A binder for the bacterial RQC P-site tRNA stabilizing factor faces a surface of mixed chemistry. Arginine and lysine side chains, charged and well hydrated, lie close to aliphatic residues and stretches of accessible backbone. Covering such a site means displacing water, and any polar group buried along the way needs a new partner in return.

The target sequence is: MRLDKYLKISRLIKRRTVANEACDAGRVLVNEQQVRASYQVKPGDIIEINMGTRAVRVEVLSVQENVGKNDAPLLYRLLR

The starting binder is a nanobody of 126 residues: QVQLVESGGGLVQAGGSLRLSCAVSGRTDSVGIVGWFRQAPGKEREFVAGIDWDDGTTYVADSAKGRFTISRDNAKNSVYLQMDSLKPEDTALYYCAAILFFIKELGYLADLYEYWGQGTQVTVSS

The predicted pose of the binder on its target:
Amino acid sequence: MRLDKYLKISRLIKRRTVANEACDAGRVLVNEQQVRASYQVKPGDIIEINMGTRAVRVEVLSVQENVGKNDAPLLYRLLR
Amino acid sequence: QVQLVESGGGLVQAGGSLRLSCAVSGRTDSVGIVGWFRQAPGKEREFVAGIDWDDGTTYVADSAKGRFTISRDNAKNSVYLQMDSLKPEDTALYYCAAILFFIKELGYLADLYEYWGQGTQVTVSS
Repeated sequence: MRLDKYLKISRLIKRRTVANEACDAGRVLVNEQQVRASYQVKPGDIIEINMGTRAVRVEVLSVQENVGKNDAPLLYRLLR
Repeated sequence: QVQLVESGGGLVQAGGSLRLSCAVSGRTDSVGIVGWFRQAPGKEREFVAGIDWDDGTTYVADSAKGRFTISRDNAKNSVYLQMDSLKPEDTALYYCAAILFFIKELGYLADLYEYWGQGTQVTVSS
């Protein structure tokens, strides 16, 4: 699954176009590396999203399509 | 860029009401959550309430539940904080802020908000 799609379905970033722009701007790292929005997300990947003065880090737990709104938080584990 | 401008603050007696407004402009299509925070002198910024910019889902801090209501006017790109049954402890500088990325579980953490208004003072007298 593409990173921009994963960010949208997990509801970490609400719109796929916004997720794509965040990747292009270098605000999203996977395993400490800047990646393109087309990066193929895998379970165990560490995604870091830079949010102004702080970053949010998540571990990918599952890569599933057709996940309901209430189940989206089950796709990842929030890290410290 | 997103810009936020607060208004509606003022002086009110305990038990009274105020409605704060937050005008949101710029790249509003990228906004995930709009939140209200407050900061009293010598204290840290405190989450008050937030609203999902798209679906209108609201989140209210325990200290404000039953007294404060957050809402959105889609036509005006504005967010409102209706504050009822005000107490002297509600005295603070109230800020409107935005997260561009929707992170539901973290919408209460001020450090994750990228865009901030200049604040509007609310003073509740005894």

Every structure and every effect on binding described here is predicted by computation, and none has been measured at the bench.

In the starting model, all three binding loops of the nanobody take part. From CDR1, the binder's Arg27 forms a salt bridge with target Glu21, while Asp54 and Asp55 of CDR2 pair with target Arg15 and Lys69. CDR3 lays Phe101, Ile103, Leu106 and Leu112 across a largely nonpolar patch that includes target Leu12, Ile13, Met51, Val56 and Leu78. This design serves as the current lead until a mutant displaces it, and each mutant is made from whichever design then leads. All changes are in the binder.

The mutant D54N+F102L+E114D ranks worse than the starting design. In the lead, binder Asp54 pairs with target Arg15, binder Phe102 makes a main-chain hydrogen bond with target Leu12, and binder Glu114 pairs with target Arg27. The mutant cannot be placed on the target with confidence, so its new contacts are unknown. It removes a charge, replaces an aromatic ring and shortens an acid, and any of these could contribute.

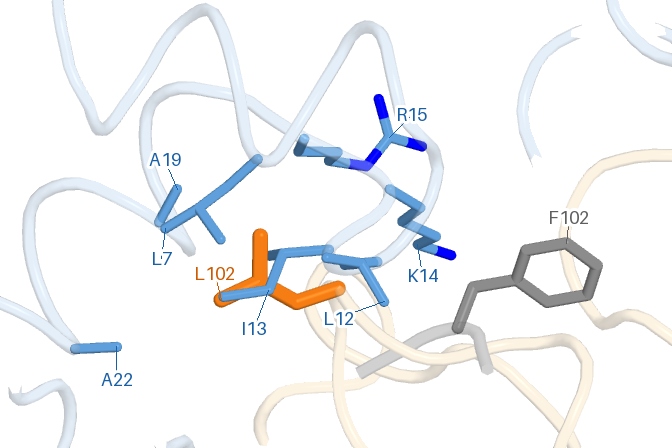
The F102L change, laid onto the earlier design's pose near target Leu12, Ile13 and Lys14, with the old side chain in gray, the new one in orange and target residues in blue. Only one of the repeated predictions is pictured each time, with dashes for its possible hydrogen bonds; some don't hold up in repeat predictions, and the text doesn't count them.

D54N on its own underperforms in silico. The binder's aspartate lies against target Lys14 as well as forming its salt bridge with Arg15, and with asparagine there, no reliable binding geometry emerges. The two side chains are nearly the same in size and shape, which suggests that the negative charge is what matters beside these basic residues.

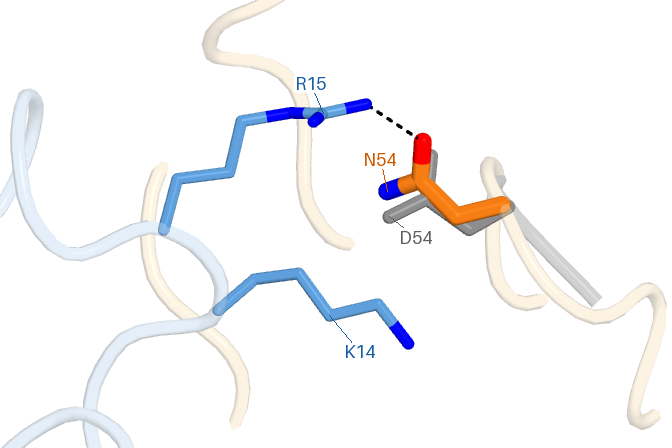
The D54N change beside target Lys14 and Arg15.

With T57D+E105K+D111Y, predicted binding is reduced. In the lead, binder Thr57 only grazes target Lys69, while binder Glu105 and Asp111 rest against target Pro73 and Arg54, respectively. The mutant's placement is uncertain. Although CDR2 gains an acid, CDR3 loses two and acquires a lysine, a shift that may sit poorly with so cationic a partner.

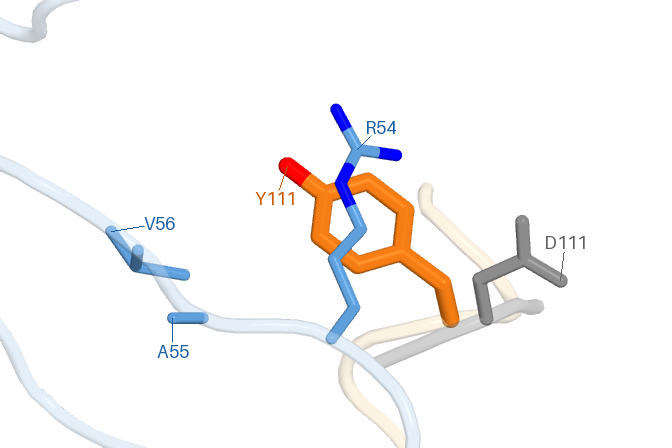
The D111Y change, superimposed on the earlier design's pose, with target Arg54, Ala55 and Val56.

F101D+I103W+L106M comes out behind in the prediction. Binder Phe101 normally spreads over target Ile13, Val18, Ala22, Arg27 and Met51, while binder Ile103 and Leu106 between them cover target Leu12, Met51, Val56 and Leu78. No dependable complex is found for the mutant. Burying a carboxylate among nonpolar groups is costly and is a plausible cause, though the bulky tryptophan or the flexible methionine could share the blame.

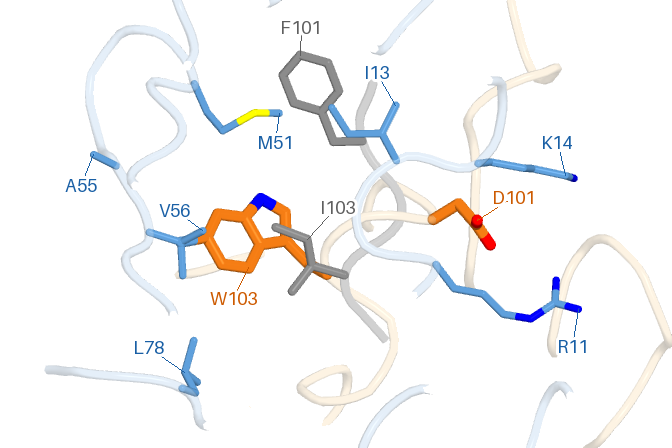
The I103W and F101D changes among target residues including Ile13, Met51, Val56 and Leu78.

The combination D29Y+G32Q+F101H is computed to be unfavorable. Before the changes, the backbone of binder Asp29 hydrogen-bonds to target Arg15, and binder Gly32 makes only glancing contact with target Lys14. Histidine keeps a ring at position 101 but is more polar than phenylalanine, and both CDR1 changes add bulk. Without a trustworthy model of the new interface, these effects cannot be separated.

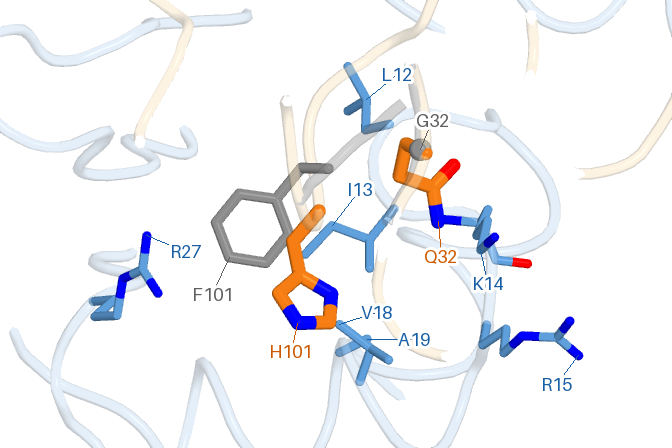
The F101H and G32Q changes, overlaid on the earlier design's pose, near target Ile13, Lys14, Val18 and Arg27.

R27N+E105L+E114F ranks below the current lead. The changes remove the charges behind the salt bridges from binder Arg27 to target Glu21 and from binder Glu114 to target Arg27, and they replace the glutamate resting on target Pro73. Where the new side chains would lie is unresolved. The loss of complementary charges is a reasonable explanation, but no single change is isolated.

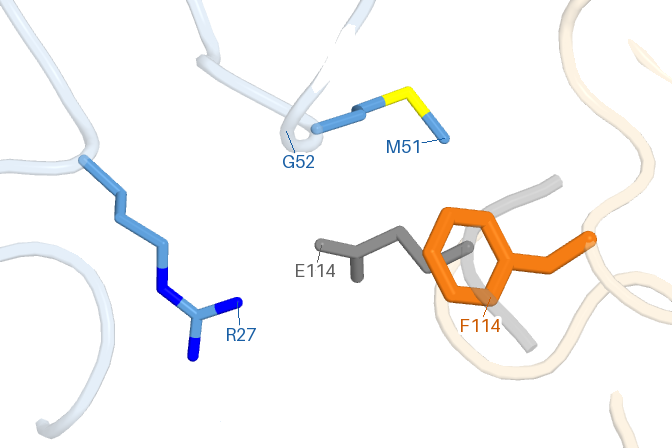
The E114F change with target Arg27, Met51 and Gly52.

Predicted binding is reduced for S30E+G32E+D111E. In the lead, binder Ser30 sits against target Val18, Gly32 lies at the edge of target Lys14, and Asp111 leans on target Arg54. The mutant settles into no convincing arrangement. Extra negative charge is evidently no guarantee on this basic surface, perhaps because glutamate is too long for places that held smaller residues.

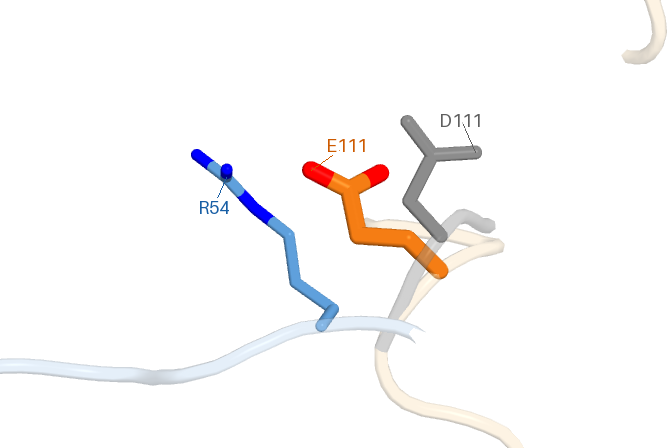
The D111E change next to target Arg54.

The single change D111F underperforms the lead in silico. Binder Asp111 contacts target Arg54 without a modelled salt bridge, and an aromatic ring could in principle stack on that arginine. Yet the phenylalanine mutant has no well-defined bound position. A short acidic side chain may suit this spot through general electrostatic attraction or through its influence on the shape of the loop.

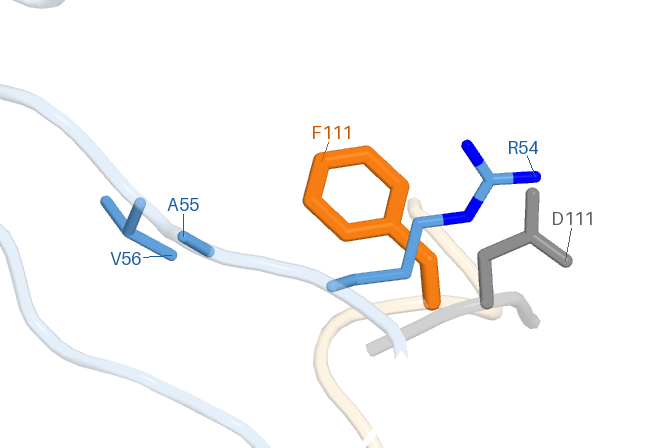
The D111F change alongside target Arg54, Ala55 and Val56.

G32N+F101V+E114D outperforms the starting design in silico and becomes the current lead. The nanobody shifts on the target. Where glycine hardly reached the surface, binder Asn32 now lies against target Lys14 and hydrogen-bonds to the backbone of target Arg11 and Leu12. Binder Val101 gives up the phenylalanine's contacts with target Ile13, Val18, Ala22 and Arg27, and settles among target Leu12, Ile49, Met51 and Val56. Binder Asp114 lacks the glutamate's salt bridge in this model, instead touching target Gly52 and hydrogen-bonding to the backbone and side chain of target Thr53.

The rearrangement spreads further. Binder Thr57 gains a hydrogen bond to target Lys69, Leu100 meets target Met51, and Ile103 reaches target Leu78. In exchange, binder Leu106 and Leu112 leave target Val56, and Asp111 leaves target Arg54. A compact valine may allow the loop to seat differently on the aliphatic patch while the asparagine satisfies backbone polar groups, but the credit belongs to the three changes together.

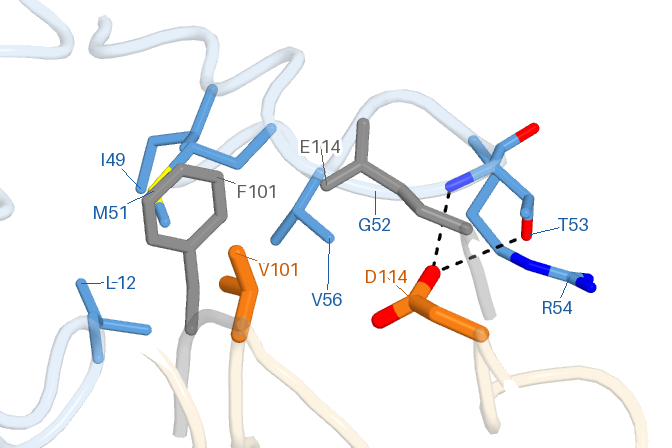
The F101V and E114D changes with target residues including Leu12, Ile49, Met51, Gly52 and Thr53.

Y113D ranks far worse than this new lead. Binder Tyr113 merely brushes target Thr53, yet with aspartate in its place the complex can no longer be modelled with confidence. So slight a contact does not explain so large a loss. The tyrosine may instead support the conformation of CDR3 from within the nanobody.

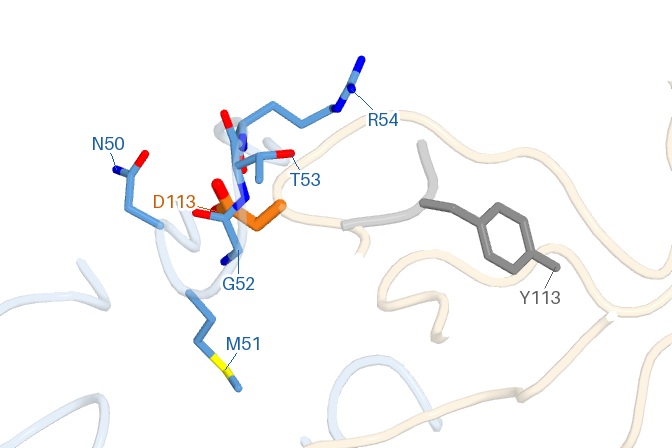
The Y113D change, laid onto the earlier design's pose, beside the target segment from Asn50 to Arg54.

N32D+D114E comes out far behind in the prediction. In the lead, binder Asn32 bonds to the target backbone at Arg11 and Leu12, and binder Asp114 bonds to target Thr53; the mutant offers no reliable contacts for comparison. An aspartate side chain cannot donate hydrogen bonds as an amide does, and glutamate carries its carboxylate one carbon farther out. Either could upset the shifted arrangement, although glutamate was accommodated at position 114 in the starting one.

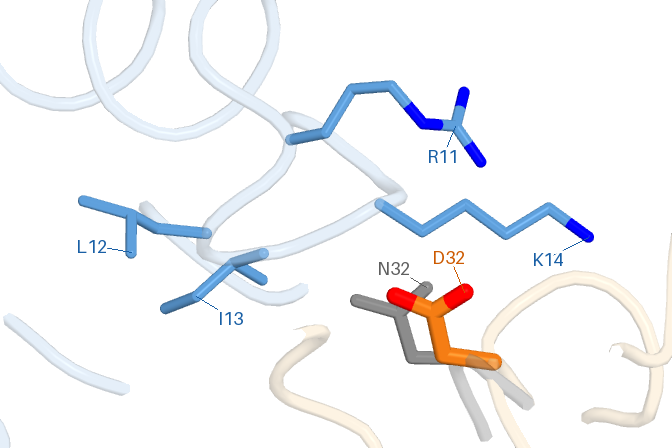
The N32D change near target Arg11, Leu12, Ile13 and Lys14.

With S30A+L100V, predicted binding is improved, and both changes are carried forward. Binder Ala30 keeps the serine's contact with target Val18, now offering a plain methyl group to a nonpolar neighbor. Binder Val100 loses the leucine's contact with target Met51 and only skims target Leu12, Ile13, Lys14 and Val18. Nearby, binder Val101 trades target Val56 for Ile13, Leu106 regains target Val56, and Asp111 forms a main-chain hydrogen bond with target Thr53. Binder Asn32 loses its bond to target Arg11, and Asp114 its packing against target Gly52. The gain may reflect a better seating of CDR3 as a whole, though neither change is tested alone.

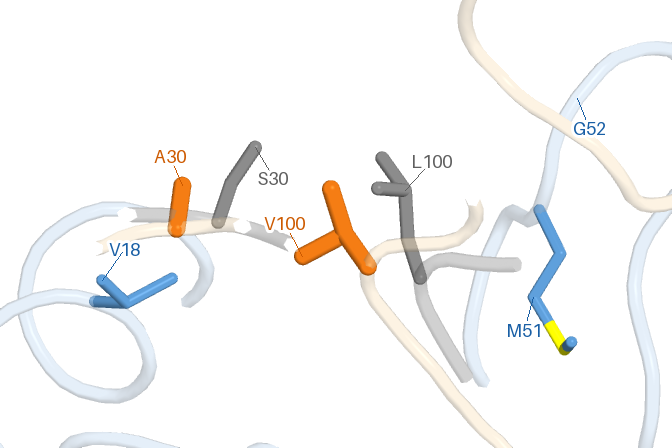
The L100V and S30A changes with target Val18, Met51 and Gly52.

N32L+D52Q+V101L is computed to be strongly unfavorable. In the current lead, target Lys14 is flanked by binder Asn32 and held in a salt bridge by binder Asp52, while binder Val101 nestles among target Leu12, Ile13, Ile49 and Met51. The mutant's binding mode is undetermined. Depriving the lysine of polar partners could be costly, and leucine may be too large for the space that valine fills.

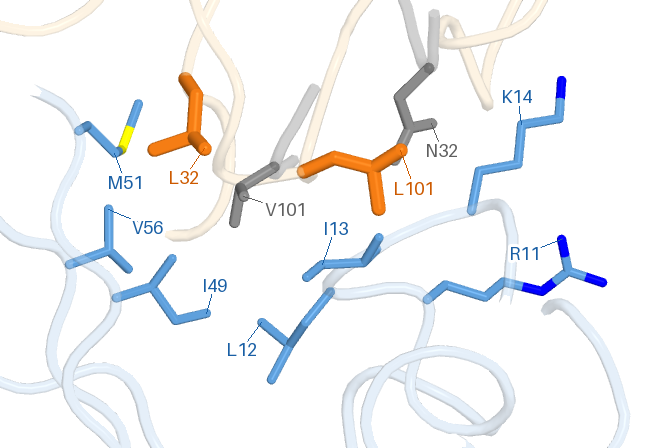
The V101L and N32L changes among target residues including Leu12, Lys14, Ile49 and Met51.

D55R+F102L underperforms by a wide margin in silico. Binder Asp55 forms a salt bridge with target Lys69, so arginine would be expected to turn attraction into repulsion. Binder Phe102 bonds to target Leu12 through its main chain, which leucine could also do, though the ring may help to position that backbone. No credible complex is available to settle the matter.

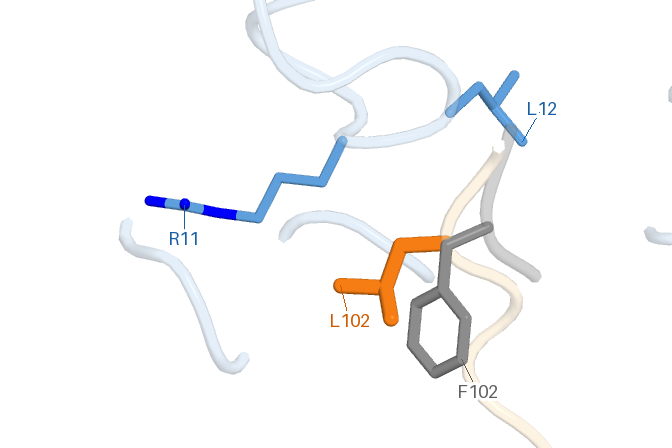
The F102L change beside target Arg11 and Leu12.

For F102E+D111M, predicted binding is sharply reduced. Both original residues pair backbone to backbone with the target, Phe102 with Leu12 and Asp111 with Thr53, and the mutant cannot be positioned with any certainty. These bonds alone do not account for the result, since the replacements have the same backbone groups. The side chains may hold the loop in register, or the new charge at position 102 may be poorly accommodated.

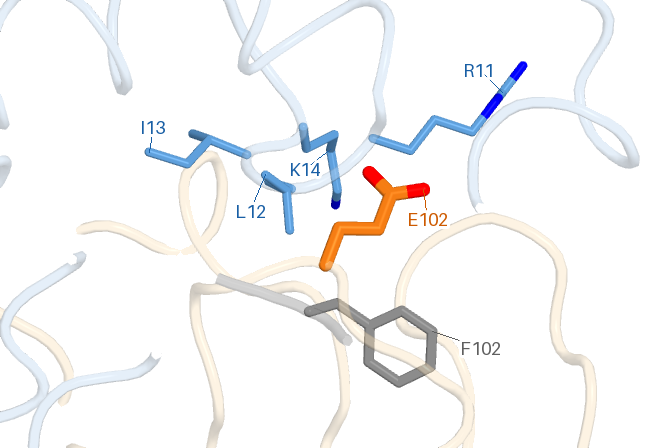
The F102E change with target Arg11, Leu12, Ile13 and Lys14.

G107V comes out ahead in the prediction and is kept in the current lead. Neither glycine nor valine at this CDR3 position makes a lasting contact with the target, so the interface offers no direct explanation. One possibility is that a beta-branched residue restricts a flexible backbone and favors the loop's bound shape.

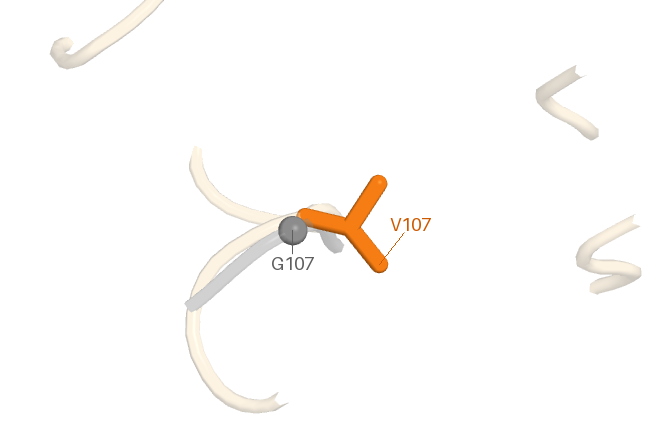
The G107V change, with no target residue near enough to be drawn.

The mutant Y113S ranks far below the lead. Binder Tyr113 has only marginal contact with target Gly52, and serine has no persistent contact at all. Elsewhere, however, binder Ile99 loses its hold on target Met51, and Leu112 on target Val56. Taken with Y113D, this suggests that the large aromatic side chain braces CDR3 so that other residues can reach the nonpolar patch.

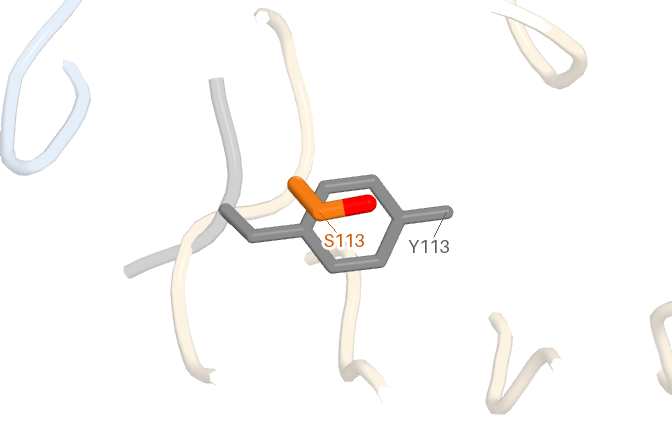
The Y113S change, shown without target residues because none lies close enough.

D52L is computed to be unfavorable, and the lead stands. The salt bridge from binder Asp52 to target Lys14 disappears, and the leucine finds no stable contact to replace it. Because this change is made alone, it supports the inference that the lysine is better served by a carboxylate here than by a hydrocarbon.

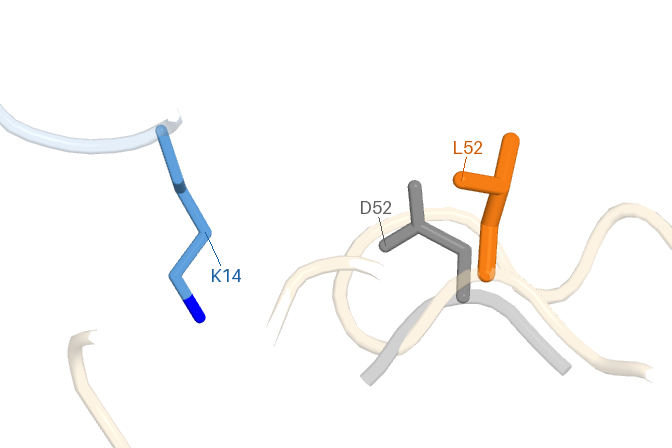
The D52L change with target Lys14.

The best design overall carries S30A+G32N+L100V+F101V+G107V+E114D. It ranks far better than the starting nanobody, and its interface is predicted with moderate confidence.

Its sequence is: QVQLVESGGGLVQAGGSLRLSCAVSGRTDAVNIVGWFRQAPGKEREFVAGIDWDDGTTYVADSAKGRFTISRDNAKNSVYLQMDSLKPEDTALYYCAAIVVFIKELVYLADLYDYWGQGTQVTVSS

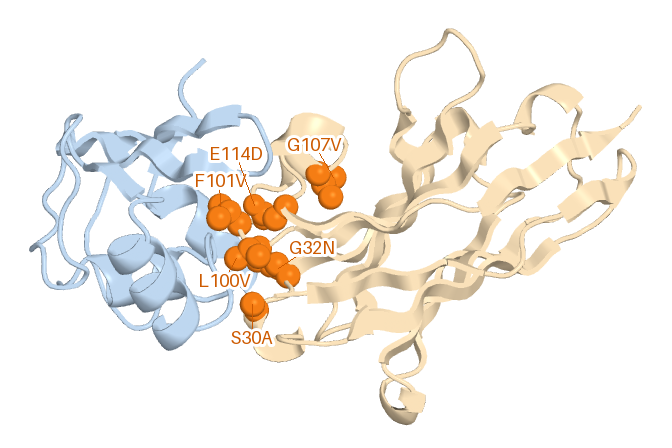
The whole final complex, with the target in pale blue, the binder in pale orange and the side chains that differ from the start as orange spheres.

For this target, the predictions favor an aliphatic center bordered by well-placed charges. In the final model, binder Val101 fits among target Leu12, Ile13, Ile49 and Met51, and binder Ile99, Ile103, Leu106 and Leu112 extend the cover across target Met51, Val56 and Leu78. Main-chain hydrogen bonds fasten this loop, from binder Phe102 to target Leu12 and from binder Asp111 to target Thr53. At the border, the CDR2 aspartates at 52, 54 and 55 answer target Lys14, Arg15 and Lys69, with the clearest evidence for the first two. Binder Arg27 pairs with target Glu21, and binder Asp114 now reaches target Arg27.

The favored supporting residues in the binder are alanine at 30, asparagine at 32 and valine at 100, each introduced alongside other changes, together with valine at 107 and tyrosine at 113, which seem to act through loop shape. The predictions argue against neutralizing or reversing the CDR2 acids, replacing Asp111 with something larger, or exchanging Tyr113 for a small polar residue. More tentatively, since the evidence comes from combined changes, they also discourage polar side chains at 101, replacement of Phe102, and acids added merely because the target is basic.